# A minibinder against a tetratricopeptide repeat protein

The target was a tetratricopeptide repeat protein from Streptomyces globisporus.

Target sequence: NTLHSLGDYEEARRMKEDVLARRRRILGEEHPHTLQSCQSLANTLHSLGDYEEARRMKEDVLARRRRILGEEHPETILTMHSLAATLYEIRDPQALELVREAYRRCRRVLGEKHPDTATVAKSLSVALKAMGRTYEAQQLSGKKPQKTKRRSGRKRR

Starting binder: MSRTRKELLDRIRFALDFFGGLSRDPEAERLLREVRDALESDDEEYTEEEIRAALNAFHSSVP

Co-folded model of the target and the binder:
């Protein structure tokens, strides 16, 4: 039943809002657990299609994590990645730049072979393909198991 | 298939492509992939409610 499903989603959202409000009061706005709750609620908003509110929340979490943890902290980098997904859904052209930067930082901080670096590299490839940049996407993934040769074909025509 | 189901399939494809491997809930990711496959086959096994629930569970499982 579609109506009951919407109610379930709204109940899940309200529960996360309640947890966030409590953590803000008890732990403070910038406590790691408070920021984790903000991110969790933003992910729920994203899945509900509420992309502009999700974006605003993720931008706030990112700004706070950058200041508190630093630009190179893995949590900061993953917040950048999460925000890029939301920006993509609203067709914001900054999505590509943000995931590209997340990838560069993942490589530097975690190393090229780290699973998270591989995941973010795949995300960059996905974003490039979505914006009609198949050639650039192949250059990134062509250094992976699916293509071990030099460029296999340019798609720019 | 309906315009809504087609739109949900696009969102599911993007979510799996973008966040695959970051999920901390393997069952949520597996379920969403199963839903994707059903939608790609134009199979009406899942209701809109179930499709949205699978998508939400997956998004809740990623950082």
């Amino acid at each position: 039943n579609t109506l009951h499903s919407l109610g379930d989603y709204e109940e899940a959202r309200r529960m996360k809002e309640d947890v966030l409000a409590r953590r803000r009061r008890i732990l403070g706005e910038e406590h790691p657990h408070t920021l984790q709750s903000c991110q969790s609620l933003a992910n729920t908003l994203h899945s509900l299609g509420d992309y502009e509110e999700a974006r605003r929340m993720k931008e706030d979490v990112l700004a706070r994590r950058r200041r508190i943890l630093g630009e190179e902290h893995p949590e900061t980098i993953l917040t950048m990645h999460s925000l890029a997904a939301t920006l993509y859904e609203i067709r914001d052209p900054q999505a590509l730049e943000l995931v590209r930067e997340a990838y560069r930082r993942c490589r530097r901080v975690l190393g090229e072979k780290h699973p998270d670096t591989a995941t973010v590299a795949k995300s960059l490839s996905v974003a490039l393909k979505a914006m009609g940049r198949t050639y650039e996407a192949q250059q990134l993934s062509g250094k992976k198991p699916q293509k071990t040769k030099r460029r296999s074909g340019r798609k720019r025509r | 298939m309906s315009r809504t189901r087609k739109e949900l399939l696009d969102r599911i494809r993007f979510a799996l492509d973008f966040f695959g491997g970051l999920s901390r809930d393997p069952e949520a990711e597996r379920l969403l992939r199963e839903v994707r496959d059903a939608l790609e086959s134009d199979d009406e096994e899942y209701t809109e409610e179930e499709i949205r629930a699978a998508l939400n569970a997956f998004h809740s499982s990623v950082p």

Every structure and every effect on binding described here came from computation, not from measurement.

## The C-terminal tail and the first helix

The first variant, P63S, replaced the binder's terminal proline, which lay against target L78 and hydrogen-bonded through its backbone to target N43. Predicted binding was far weaker. The variant could not be placed reliably on the target, so I could only infer that the ring had supplied both nonpolar surface and a restraint on the tail.

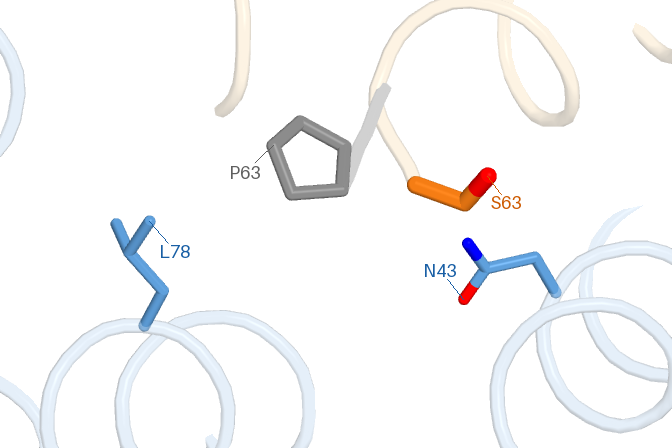
P63S laid onto the earlier design's pose, with the old side chain gray, the new one orange, and target N43 and L78 blue. Dashes in these pictures mark polar contacts in a single prediction; the description keeps to bonds found in a majority of the models.

F18M changed a first-helix residue that sat among target H81, A84, A85 and S123, with a backbone hydrogen bond to S123. The calculation strongly disfavored it and gave no trustworthy arrangement of the complex. Methionine is hydrophobic too, but its flexible chain probably could not replace a broad, rigid ring.

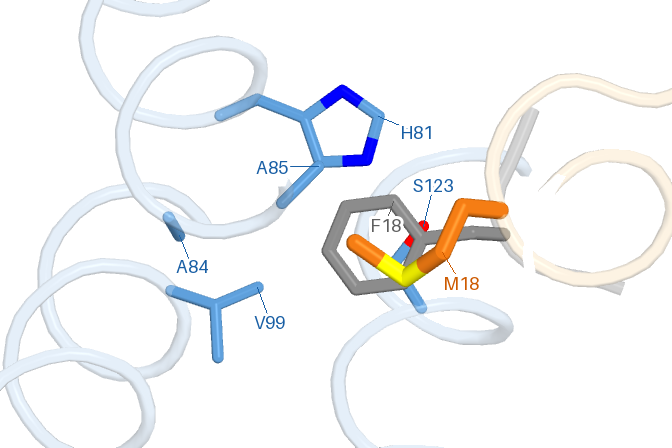
F18M among target H81, A84, A85, V99 and S123.

## The third helix and the loop after the first

A53R put a long, charged side chain on the third helix, where alanine touched target Y9. Predicted affinity was essentially unchanged, and the starting design remained the baseline. Arginine met the same tyrosine, and binder N56 gained a backbone hydrogen bond to target S47, apparently to little effect.

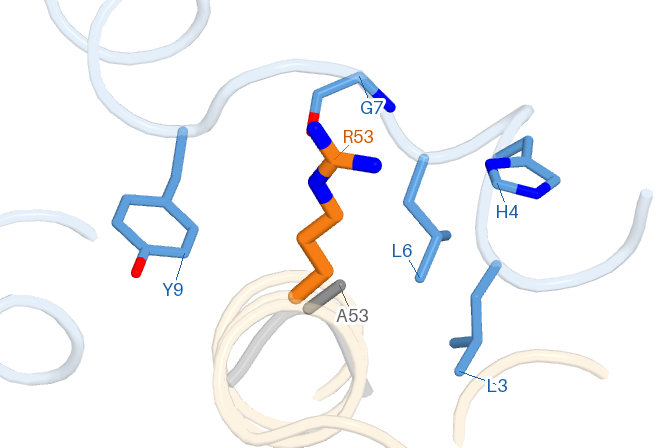
A53R near target L3, H4, L6, G7 and Y9.

In the loop after the first helix, L22F replaced a leucine that contacted only target T119. Predicted affinity was much higher, and this variant became the baseline. Phenylalanine kept T119 and reached target L78, H81, D116 and V120, while binder N56 gained a hydrogen bond to target T44. The ring likely filled a hollow between target helices that leucine had left mostly empty.

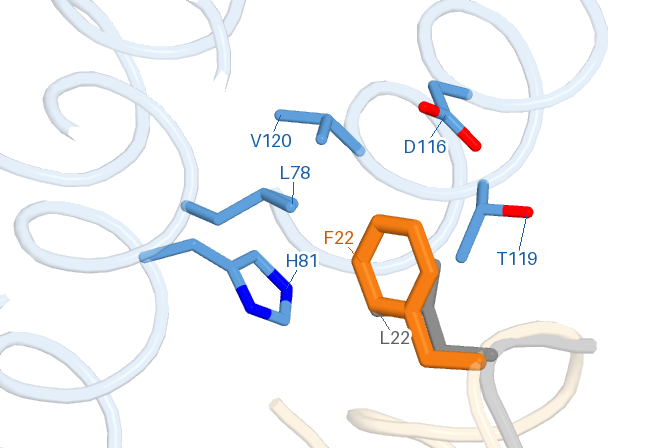
L22F with target L78, H81, D116, T119 and V120.

## The edge by the target's N-terminus

L31E+E50A altered a second-helix leucine touching target T2, L3 and L6, and a third-helix glutamate touching target L3. The calculation was about indifferent, so neither change was kept. Neither new residue held a steady contact, and binder N56 and A57 lost hold of target T44 and L6, respectively. This edge seemed to contribute little.

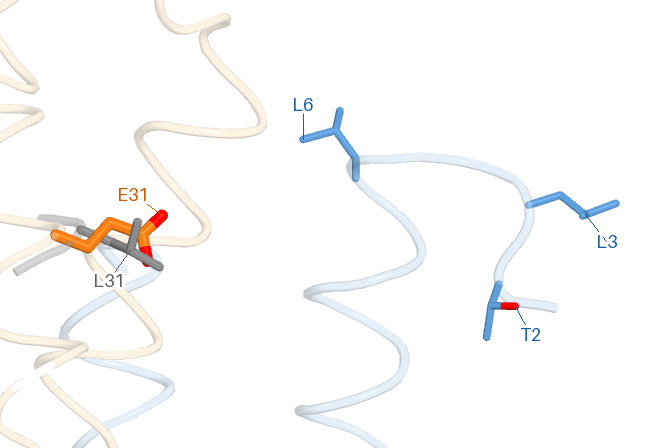
L31E beside target T2, L3 and L6.

## The face of the first helix, and the tail

F14Y added a hydroxyl to a binder ring that rested against target A85, Y88 and V126. Predicted binding weakened sharply, and no dependable model of the complex emerged. Perhaps the site lacked room for the hydroxyl, or buried it without a hydrogen-bonding partner.

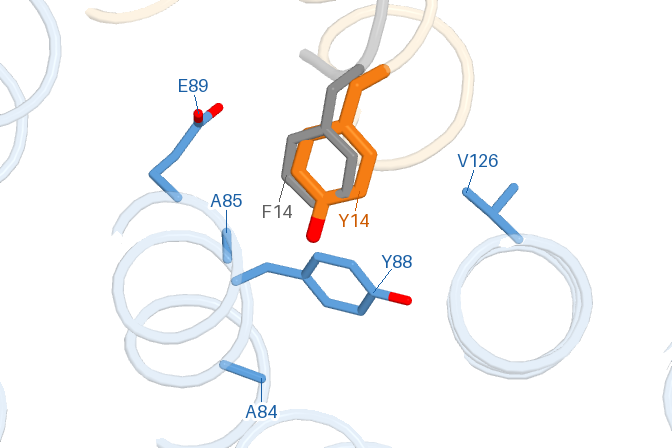
F14Y with target A84, A85, Y88, E89 and V126.

R11L removed an arginine that hydrogen-bonded to target Y51 and to the backbone of target S47. Predicted affinity was far lower. Leucine only grazed target Y51 and E89; binder F18 also lost target V99, and binder N56 its bond to T44. The position appeared to need arginine's reach and hydrogen-bond donors.

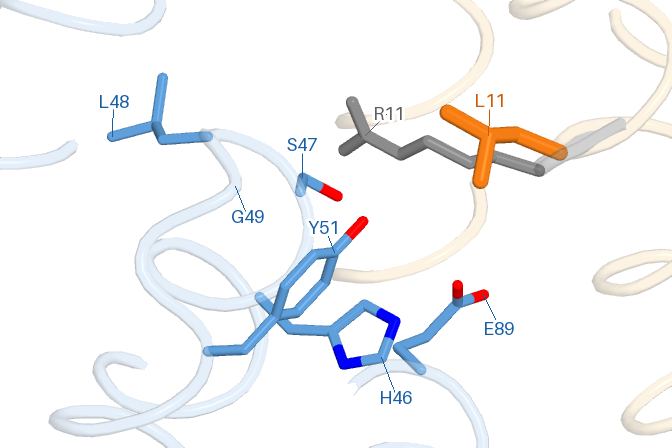
R11L near target H46, S47, L48, G49, Y51 and E89.

F19Q+V62L changed a ring lying against target H81 and A85, and a tail valine whose backbone bonded to target N43. The calculation favored the pair, which joined the baseline. Both new residues kept those contacts. Binder F14 gained target E89, binder F18 gained V126, and binder N56 traded its bond to T44 for a backbone bond to S47. Glutamine may have let the neighboring rings settle, but neither change was tested alone.

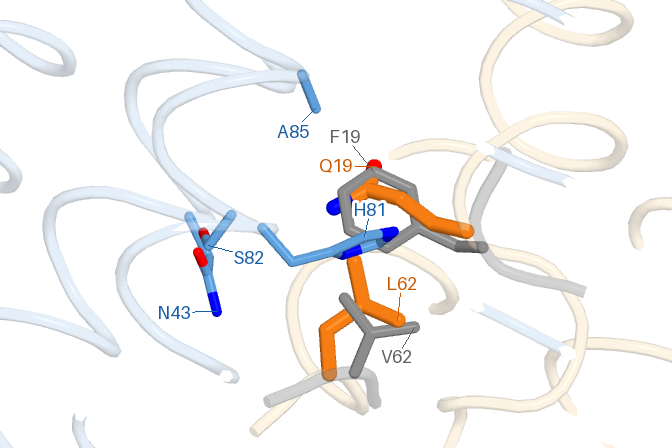
F19Q+V62L with target N43, H81, S82 and A85.

F14L put a smaller, aliphatic residue in place of the ring now contacting target A85, Y88, E89 and V126. Predicted binding was much weaker. Leucine retained only Y88 and E89. Although binder F18 picked up Y88, binder H59 and S60 lost hydrogen bonds to target S47 and K16, and binder P63 left L78. Leucine was probably too small to span the site.

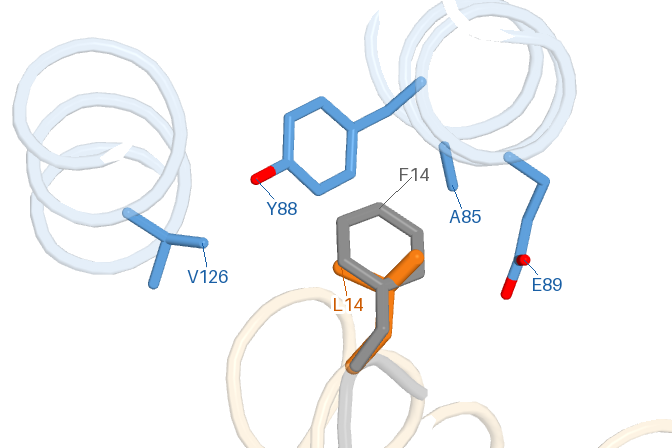
F14L against target A85, Y88, E89 and V126.

R11E reversed the charge of the arginine bonded to target Y51 and the S47 backbone. It was heavily disfavored by the calculation. Glutamate made only glancing contact with Y51; binder E49 gained target S5, while binder S60 lost its bond to K16. Like leucine, a carboxylate cannot donate a hydrogen bond to a backbone carbonyl, which plausibly explained both results.

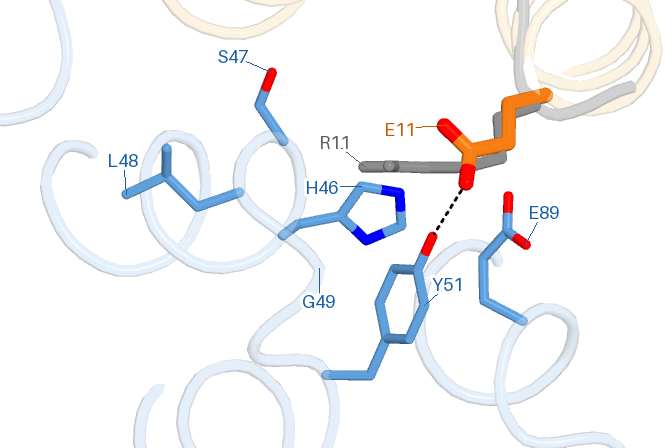
R11E near target H46, S47, L48, G49, Y51 and E89.

F14W+F18I changed both first-helix rings, which together covered target H81, A84, A85, Y88, E89, V99, S123 and V126. Predicted affinity fell steeply. Tryptophan touched target Y88, V126 and A130, giving up A85 and E89. Isoleucine preserved the backbone bonds to H81 and S123 but packed against only A85 and V126. Either poorer fit could have been responsible.

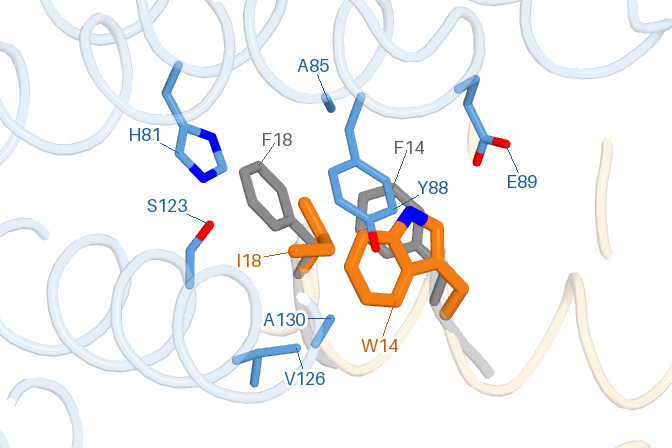
F14W+F18I with target H81, A85, Y88, E89, S123, V126 and A130.

## The third helix and the margins

N56L replaced an asparagine that lay against target Y9 and S47 and bonded to S47 through its backbone. Predicted binding was stronger, and the change was carried forward. Leucine kept these contacts and added target T44. Binder R11 gained a bond to the backbone of target H46, though binder S60 lost its bond to K16. A nonpolar side chain likely suited the tyrosine ring and threonine methyl better than an amide did.

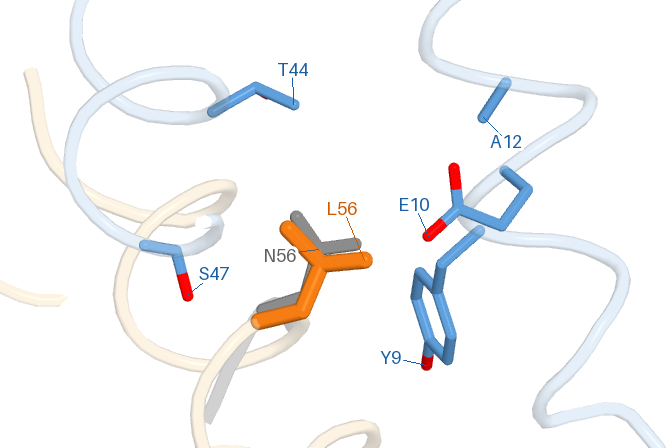
N56L among target Y9, E10, A12, T44 and S47.

D17S+A57L changed an aspartate that brushed target K122 and V126, and an alanine that brushed target Y9. Predicted affinity was lower. Serine remained marginal and leucine found no lasting partner, while binder Q19 and P63 lost target H81 and L78. Losing an attraction to K122 or adding bulk at 57 might have shifted the binder, but the contacts did not settle which.

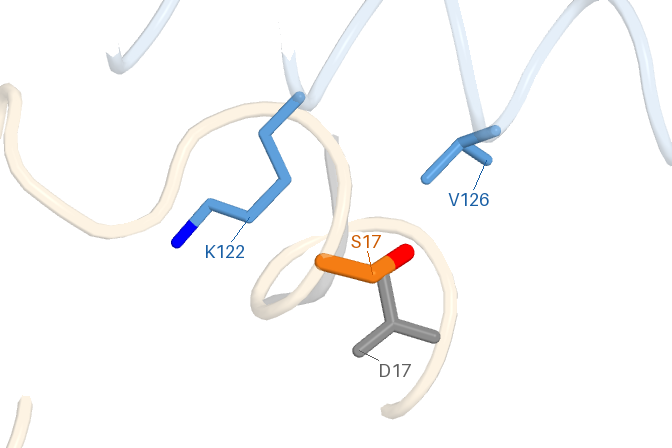
D17S beside target K122 and V126.

In L31M+E50K, both original residues touched target L3. Predicted binding stayed about level, and the baseline stood. Neither methionine nor lysine engaged the target consistently, again suggesting that these contacts with L3 mattered little.

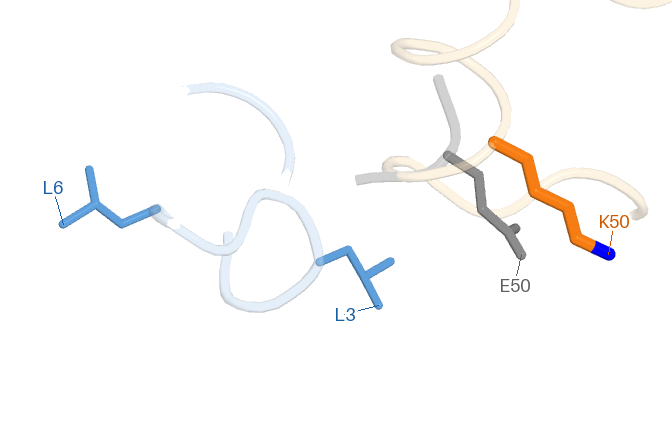
E50K near target L3 and L6.

H59W enlarged a histidine that lay against target H46 and S47 and hydrogen-bonded to S47. The calculation disfavored it by a wide margin. Tryptophan kept the packing but not the bond. Binder A53 gained target Y9, but binder R11, F18 and Q19 lost their contacts with H46, V126 and H81, respectively. The bulkier ring may have disturbed the seating of the first helix.

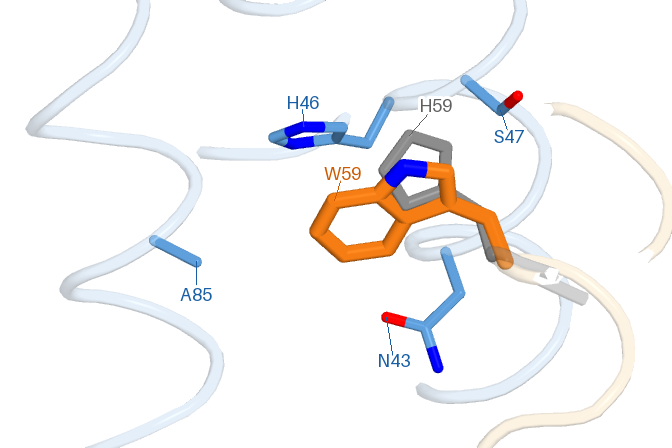
H59W with target N43, H46, S47 and A85.

E27D shortened a second-helix glutamate that had no persistent contact with the target. Predicted affinity hardly moved, and the change was not kept. Aspartate likewise found no partner, as one might expect when the same charge stays outside the interface.

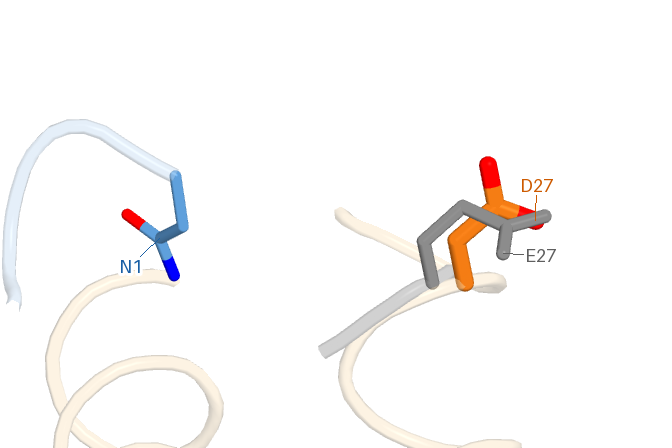
E27D with target N1.

## The first helix and the contacts with target L3

F14Y was tried again, now on a baseline whose phenylalanine touched target A85, Y88, E89 and V126. Predicted binding was again far weaker. Tyrosine held only Y88, while binder R11 lost its bond to target H46 and binder F18 lost V126. This supported the idea that the hydroxyl pushed the ring out of its seat.

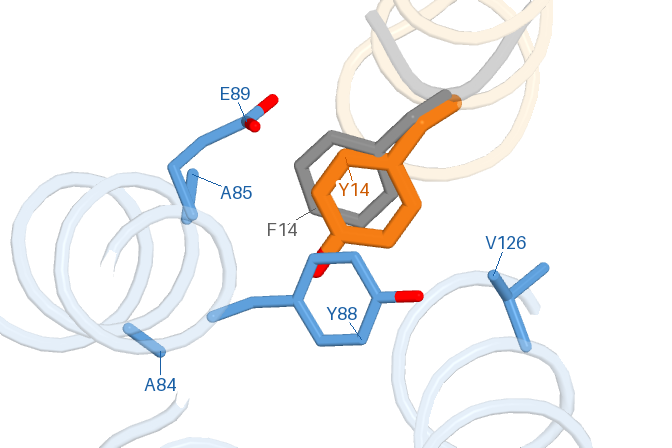
F14Y among target A84, A85, Y88, E89 and V126.

Q19V+E50Q replaced the glutamine against target H81 and A85 and the glutamate against target L3. The pair was disfavored by the calculation. Valine kept only H81, and Q50 had no stable contact. Binder R11 and H59 lost bonds to target H46 and S47, respectively, and binder P63 left L78. Since other variants had tolerated changes at 50, I suspected the short, branched valine, though it was not isolated.

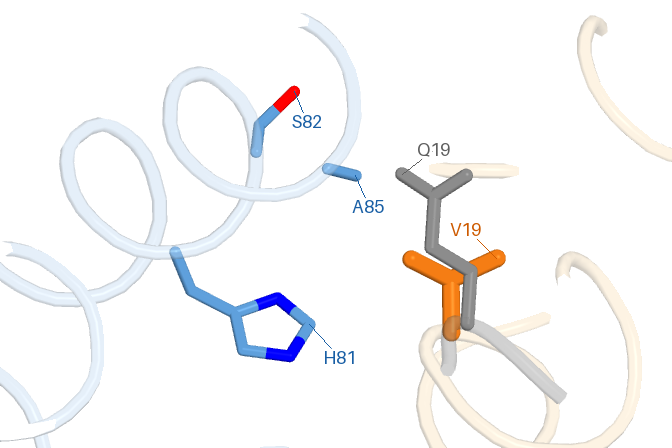
Q19V beside target H81, S82 and A85.

Y46Q exchanged a binder loop tyrosine that leaned on target L3. Predicted affinity was much the same, leaving the baseline in place. Glutamine let go of L3, and binder A53 gained a backbone hydrogen bond to target Y9. Either the two effects offset each other or both were minor.

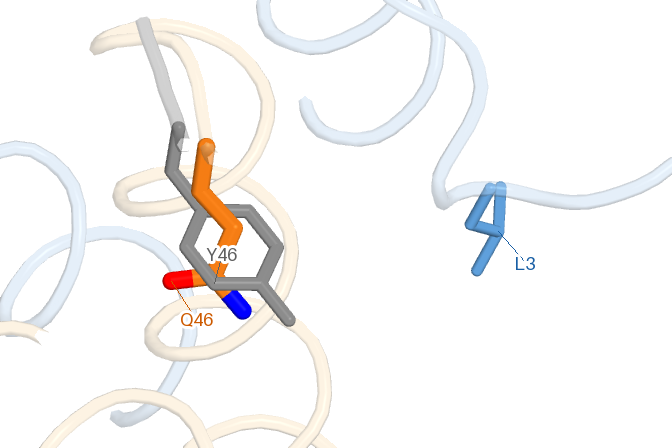
Y46Q near target L3.

## The interface as a whole

The best design carried L22F+F19Q+V62L+N56L. Its predicted binding was far stronger than that of the starting design, and its interface was modelled with confidence.

Final binder: MSRTRKELLDRIRFALDFQGGFSRDPEAERLLREVRDALESDDEEYTEEEIRAALLAFHSSLP

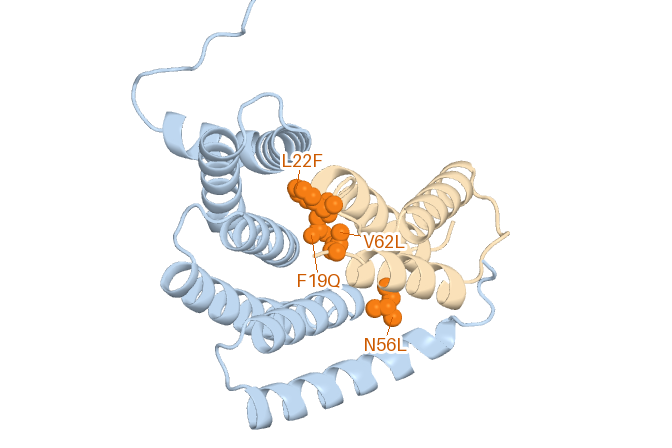
The final complex, with the target pale blue, the binder pale orange, and side chains that differ from the start as orange spheres.

The predictions favored phenylalanines at binder positions 14, 18 and 22, covering the target helices from L78 to V126. F14 spanned target A85, Y88, E89 and V126, where neither leucine nor tyrosine could substitute. F18 sat among target H81, A84, A85, V99, S123 and V126 and could not be swapped for methionine; tryptophan at 14 with isoleucine at 18 was also disfavored. F22, reaching from target L78 to V120, gave the largest predicted gain.

Around target T44 to Y51, the calculation preferred arginine at binder position 11 to donate hydrogen bonds, a compact, hydrogen-bonding histidine at 59, and a nonpolar leucine at 56 against target Y9 and T44. It also favored proline at 63 and, as a pair, glutamine at 19 with leucine at 62.

The changes tried at binder positions 27, 31, 46 and 53, and two of the three variants involving 50, made little predicted difference. Those to avoid, by these predictions, were reshaping the rings at 14 and 18, removing the donors at 11, enlarging 59, swapping the terminal proline for serine, and the pairs D17S+A57L and Q19V+E50Q.